# Editing a minibinder against a HicA family toxin

The target is a type II toxin-antitoxin system HicA family toxin from Sphingobacterium.

Target sequence: MISITQYNLDKIENLLLDLGYKVRYEKGNFKTGACVIQNTKMIIVNKFSNLEIKINSLISLLREFEVSKEDLDEKQWTFYKTLIKKQEA

Starting binder sequence: PYDLEKIVRLLLKAAIKENPGLEDEVKKKLEEVLKKSGGRDPEDVLVELIIIMRTFFPNFRFRQ

The predicted pose of the binder on its target:
Amino acid sequence: MISITQYNLDKIENLLLDLGYKVRYEKGNFKTGACVIQNTKMIIVNKFSNLEIKINSLISLLREFEVSKEDLDEKQWTFYKTLIKKQEA
Amino acid sequence: PYDLEKIVRLLLKAAIKENPGLEDEVKKKLEEVLKKSGGRDPEDVLVELIIIMRTFFPNFRFRQ
Repeated sequence: MISITQYNLDKIENLLLDLGYKVRYEKGNFKTGACVIQNTKMIIVNKFSNLEIKINSLISLLREFEVSKEDLDEKQWTFYKTLIKKQEA
Repeated sequence: PYDLEKIVRLLLKAAIKENPGLEDEVKKKLEEVLKKSGGRDPEDVLVELIIIMRTFFPNFRFRQ
């Protein structure tokens, strides 16, 4: 798991933007998630979640996405691969 | 641009599938948002609608 820092959250947000997602921080009592509506890709983040929950929620969403090497430049692709890497159990 | 009325119908249909006993509560909240949506950015209205759904159904996913 990557370090829980604002720097890494910012990097994850930039990765999502490069994948074409709008990232919205919203107040409420709801779980962070993605939606796709009429060709708009959006992630609605619970603003009240702590930094660890924000980062882990976004990584969980990234693991569900179909991301090709061609979707990202090499720097972002390398970062993406580190985010989705699973530990052997 | 979003067809908010169509989206509300689709969200309510999904809510009934999740829990029919919540139909009236979910419908009331979604329609209240839609009623006051005039003059607002449609994306902001959409976000409110999705937050309502995720509040009732924490694992709700919407893809249309």

All structures and binding effects here are computed predictions, not experimental measurements.

## Round 1: R54M/R63Y

With R54M/R63Y, the modelled interface improves greatly. In the binder's third helix, Arg54 hydrogen-bonds to the backbone of target Lys31 and Ala34; Met54 instead packs against Phe30, Gly33, Ala34 and Ile44. On the binder's strand, Arg63 only grazes target Val36, whereas Tyr63 rests on Cys35 and Val36. Both edits plausibly cover nonpolar surface better, though their contributions cannot be separated. This becomes the working design.

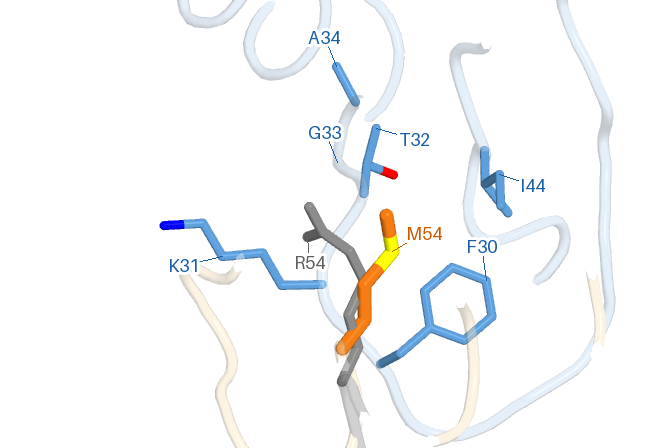
R54M, with the old side chain gray, the new one orange, and target residues including Phe30, Ala34 and Ile44 blue. Only one of the repeated predictions is pictured each time, with dashes for its possible hydrogen bonds; the discussion ignores those that don't recur across predictions.

## Round 2: R61Y

R61Y is computed to be unfavorable. Arg61, on the binder's strand, forms a salt bridge with target Glu64. Tyrosine replaces it with packing against target Ala34, Glu64 and Phe65, which apparently does not make up for the lost charge pairing. Arg61 stays.

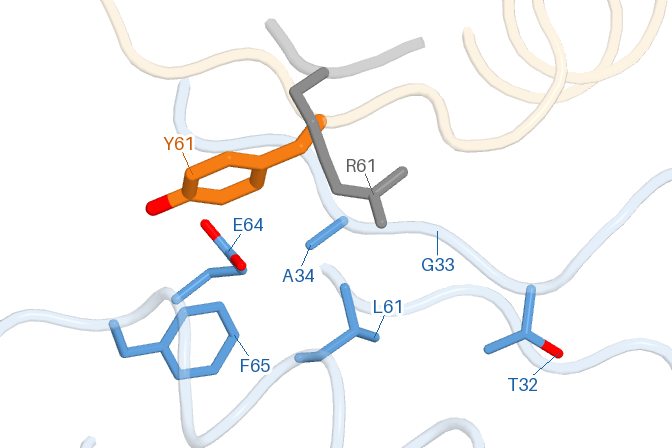
R61Y beside target Ala34, Glu64 and Phe65.

## Round 3: M54I/Q64L

M54I/Q64L comes out far behind in the prediction and is dropped. Binder Ile54 still meets target Phe30 and Gly33 but loses Ala34 and Ile44. At the binder's terminus, Leu64 keeps the backbone hydrogen bond with target Val36 and adds one with Gln38. The shorter reach of branched isoleucine is a likely cause, but neither edit is tested alone.

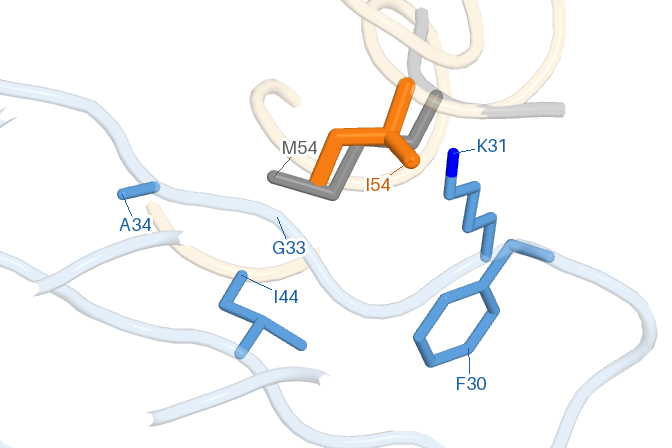
M54I with target Phe30, Gly33, Ala34 and Ile44.

## Round 4: P58N

P58N comes out ahead in the prediction and joins the working design. In this binder loop, proline and asparagine both merely brush target Lys31, so local contacts do not explain the gain. Elsewhere, binder Leu10 takes over from Leu46 against target Ile37, and binder Ile50 reaches target Met42. Removing proline's backbone constraint may let the binder settle differently.

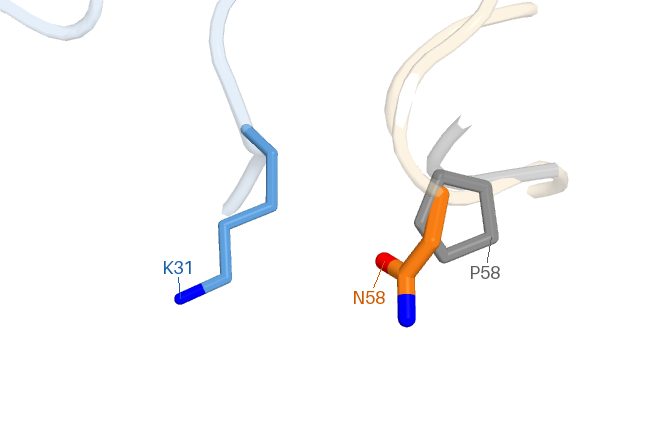
P58N near target Lys31.

## Round 5: Y2F/K17R

The modelled interface deteriorates with Y2F/K17R. Near the binder's N-terminus, Tyr2 both packs against and hydrogen-bonds to target Thr40. Phenylalanine, lacking the hydroxyl, keeps only the packing. Position 17, in the binder's first helix, makes no lasting target contact with either side chain, so suspicion falls on Y2F. Neither edit is kept.

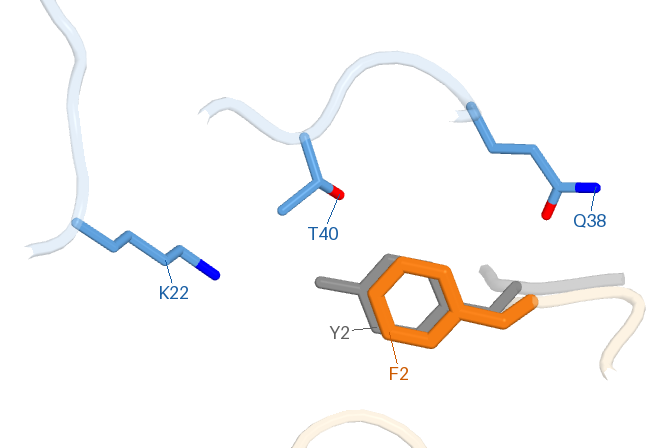
Y2F with target Lys22, Gln38 and Thr40.

## Round 6: Y2F/E32S

Y2F/E32S is computed to be unfavorable and is set aside. Position 32, in the binder's second helix, does not engage the target as glutamate or serine, while binder Phe2 again lacks the hydrogen bond to target Thr40. The same result with a different companion edit strengthens the inference that the hydroxyl matters.

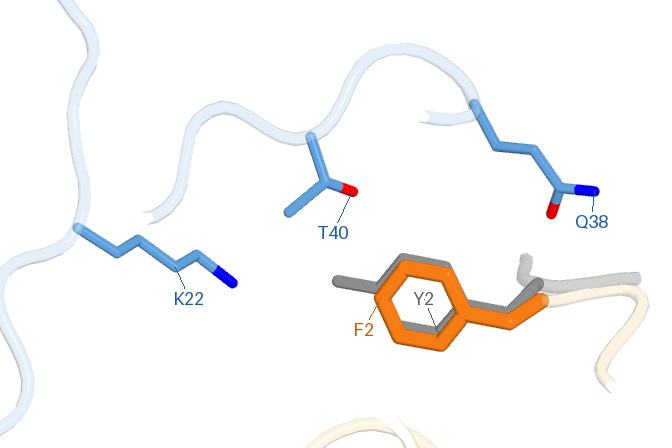
Y2F beside target Thr40, with Lys22 and Gln38 also drawn.

## Round 7: D3E/R61E

With D3E/R61E, the modelled interface deteriorates sharply. Binder loop residue Asp3 makes a backbone hydrogen bond to target Gln38, which Glu3 hardly touches. On the strand, Glu61 places a negative charge beside target Glu64, where arginine forms a salt bridge. Turning attraction into repulsion probably contributes, consistent with round 2, although D3E may share the blame. Both are discarded.

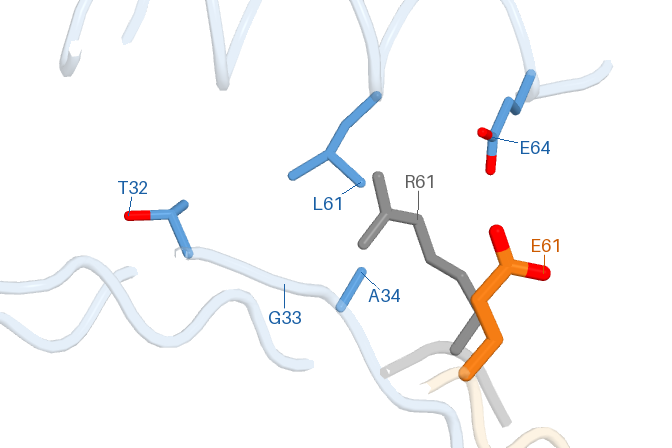
R61E with target Thr32, Leu61 and Glu64.

## Round 8: K28A

K28A leaves the prediction essentially unchanged. Neither lysine nor alanine at this site in the binder's second helix has a persistent target contact, so there appears to be little to lose or gain. The working design keeps Lys28.

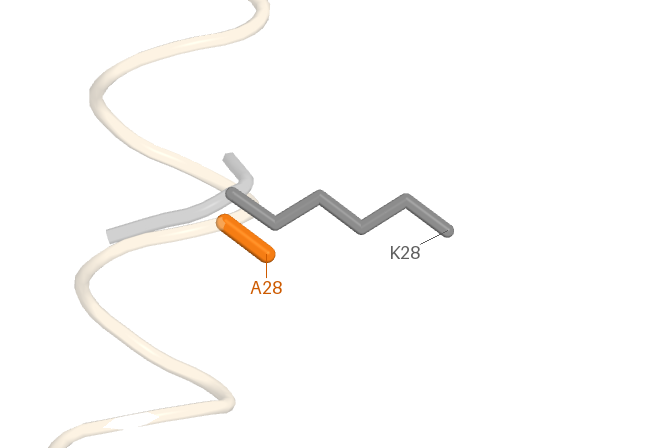
K28A, with no target residue close enough to draw.

## Round 9: K35A

K35A is computed to be about neutral. This second-helix position also stays off the target before and after the edit, suggesting that its positive charge adds little to the interface. The binder retains Lys35.

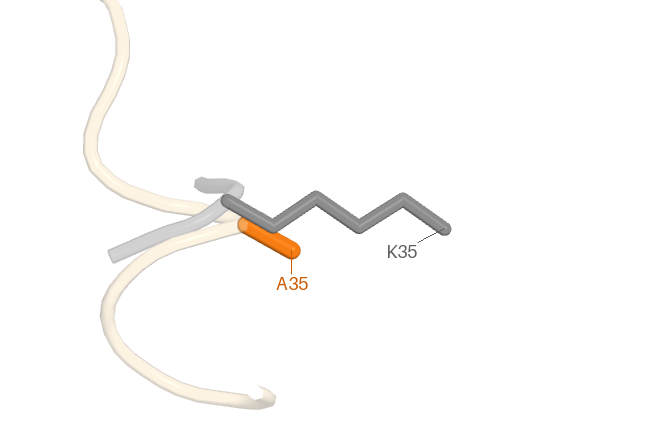
K35A, with no target residue within drawing range.

## Round 10: M54N

M54N is computed to be strongly unfavorable. Binder Met54 lies against target Phe30, Thr32, Gly33 and Ile44. Asparagine keeps Phe30 and gains packing and a backbone hydrogen bond with target Lys31, but loses the others. Arginine, isoleucine and asparagine all miss target Ile44, suggesting that this site favors a side chain both long and nonpolar. Met54 stays.

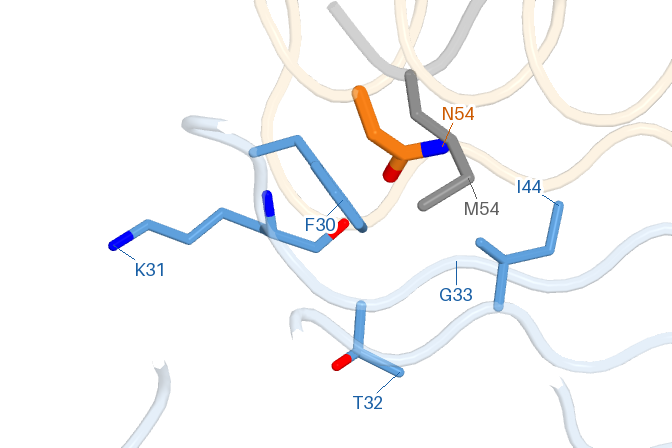
M54N among target Phe30, Lys31, Gly33 and Ile44.

## Round 11: T55A

The modelled interface holds about steady with T55A. Although next to Met54 in the binder's third helix, position 55 only skims target Asn29 and Phe30 with either side chain. Threonine's hydroxyl thus seems dispensable, but the edit is not adopted.

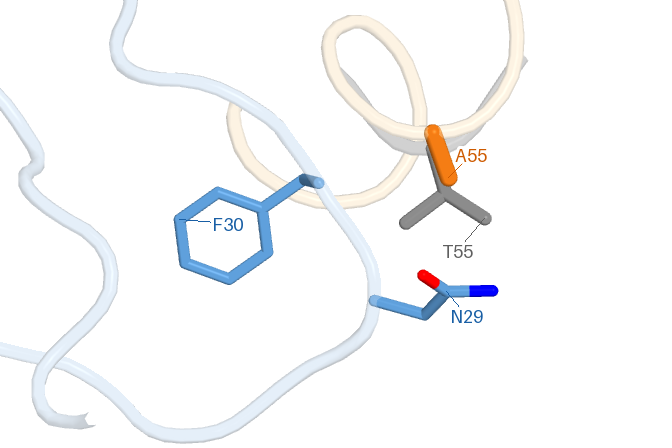
T55A near target Asn29 and Phe30.

## Round 12: V47I

V47I comes out roughly level in the prediction. In the binder's third helix, valine and isoleucine both pack against target Arg24, Glu26, Met42 and Ile44. The site seems to accommodate an extra carbon without rewarding it, and Val47 remains.

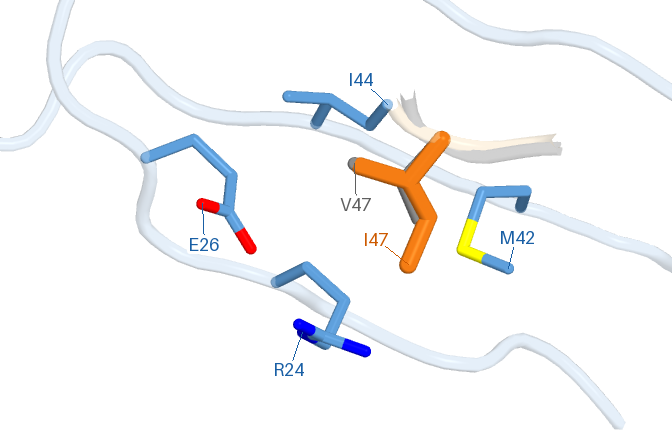
V47I with target Arg24, Glu26, Met42 and Ile44.

## Round 13: Y2R/E43Q

Y2R/E43Q falls far behind in the prediction. Binder Arg2 loses tyrosine's hold on target Thr40. In the binder's third helix, Glu43 forms salt bridges with target Lys22 and Arg24; glutamine, similar in shape but neutral, preserves only the packing against target Met42. Either loss could matter, and neither edit goes forward.

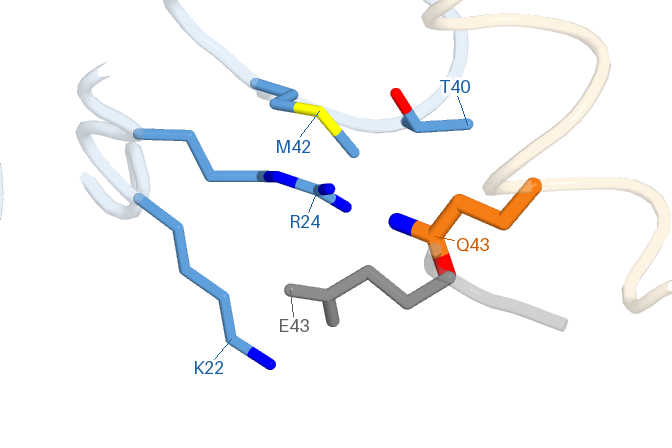
E43Q with target Lys22, Arg24 and Met42.

## Round 14: I50F

The modelled interface deteriorates greatly with I50F. From the binder's third helix, Ile50 fits against target Cys35, Met42 and Ile44. Phenylalanine keeps Cys35 but trades the others for Ile37, while binder Tyr2 and Asp3 lose their hydrogen bonds to the target. The ring may be too bulky, shifting the surrounding interface. Ile50 is retained.

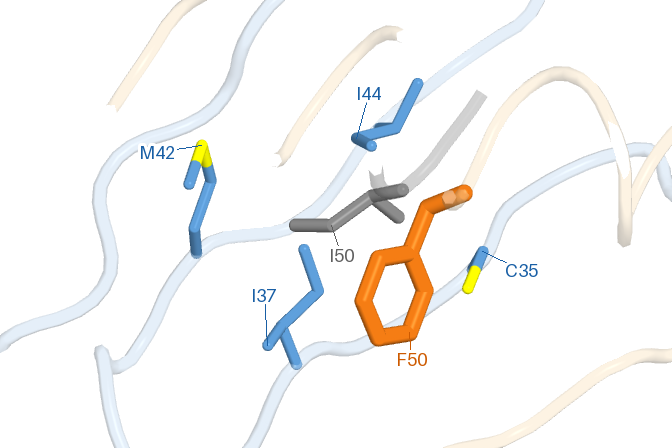
I50F among target Cys35, Ile37, Met42 and Ile44.

## Round 15: D3N/I50Y

D3N/I50Y is computed to be highly unfavorable and is dropped. Binder Asn3 loses the backbone hydrogen bond to target Gln38. Tyr50 maintains contact with target Cys35, Met42 and Ile44, yet the hydrogen bond from binder Tyr2 to target Thr40 disappears again. A ring at position 50 may disturb other contacts even when its own survive, though D3N could also contribute.

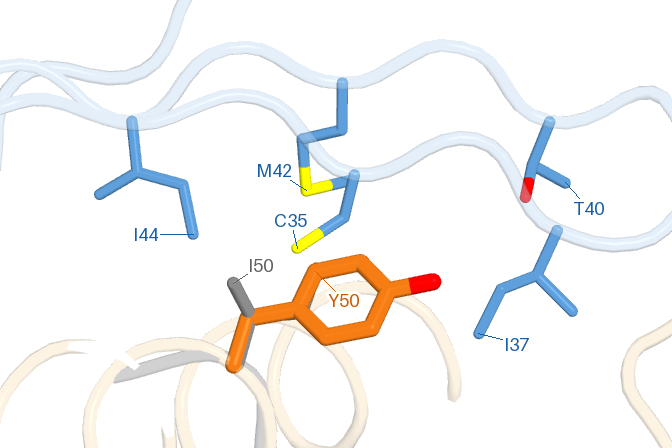
I50Y with target Cys35, Met42 and Ile44.

## Round 16: K13E/N59D

K13E/N59D makes no appreciable difference to the prediction. Position 13, in the binder's first helix, has no stable target contact with either charge. Loop residue 59 only grazes target Lys31 and Thr32, and aspartate gains no salt bridge despite the nearby lysine. The working design is unchanged.

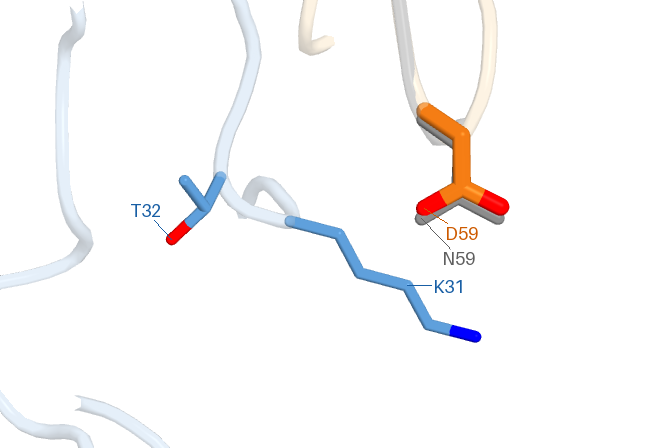
N59D near target Lys31 and Thr32.

## Round 17: L10Y/F62Y

L10Y/F62Y comes out far behind in the prediction. In the binder's first helix, Tyr10 loses leucine's packing against target Ile37. On the strand, Tyr62 keeps phenylalanine's backbone hydrogen bonds with target Ala34 and Val36 and its contact with Ile37, but leaves Cys35. This nonpolar patch may poorly accommodate larger, more polar side chains. The edits' effects cannot be separated, and both are discarded.

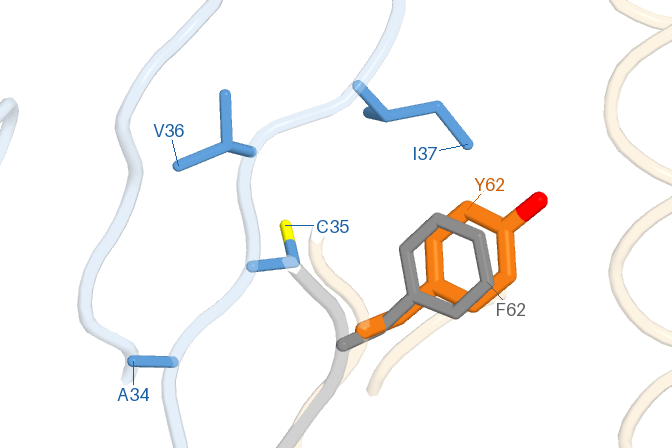
F62Y along target Ala34, Cys35, Val36 and Ile37.

## Round 18: D3S/E43R

With D3S/E43R, the modelled interface deteriorates severely. Binder Ser3 gives up the backbone hydrogen bond to target Gln38. Arg43 loses glutamate's salt bridges with target Lys22 and Arg24 and its packing against Met42, merely brushing Thr40. The basic patch probably repels arginine, though D3S may add to the damage. Neither edit is kept.

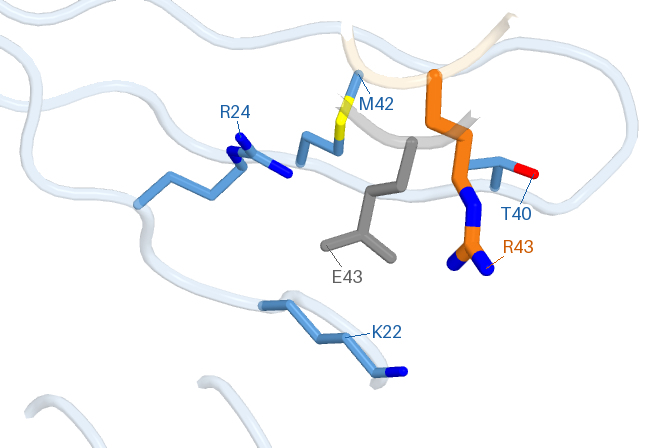
E43R with target Lys22, Arg24, Thr40 and Met42.

## The final design

The best design overall carries R54M/P58N/R63Y and comes out far ahead of the start in the prediction, with a confidently modelled interface.

Final binder sequence: PYDLEKIVRLLLKAAIKENPGLEDEVKKKLEEVLKKSGGRDPEDVLVELIIIMMTFFNNFRFYQ

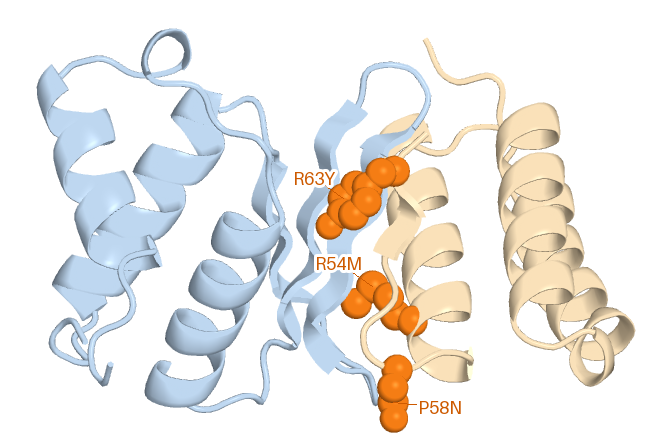
The final complex, with the target pale blue, the binder pale orange, and side chains that differ from the start as orange spheres.

## What this target wants from a binder

The predictions favor a nonpolar helix face, formed by binder positions 47, 50, 51 and 54, covering target Phe30, Cys35, Met42 and Ile44. Position 47 accepts valine or isoleucine, position 50 prefers isoleucine to the aromatic rings tried, and position 54 does best with long, flexible methionine. Alongside, the binder's strand pairs with the backbone of target Ala34 and Val36. Binder Tyr63 covers target Val36 and Phe65, while binder Ile7, Leu10 and Phe62 surround target Ile37.

Around this core, the predictions favor complementary polar groups: acidic binder Glu43 and Asp44 facing the target's Lys22 and Arg24 patch, basic Arg61 facing target Glu64, and Tyr2 hydrogen-bonding to target Thr40. Binder Asp3 seems worth preserving, although it is only ever changed alongside other interface residues. In the binder loop, asparagine is preferred to proline at position 58.

The changes to avoid, by these predictions, are aromatic bulk at binder position 50, shorter or polar side chains at 54, loss of the positive charge at 61, and probably loss of the acid at 43 or the hydroxyl at 2. Tyrosines introduced together at 10 and 62 are also disfavored. The edits tried at 13, 28, 35, 55 and 59, off the interface or at its edge, have little computed effect.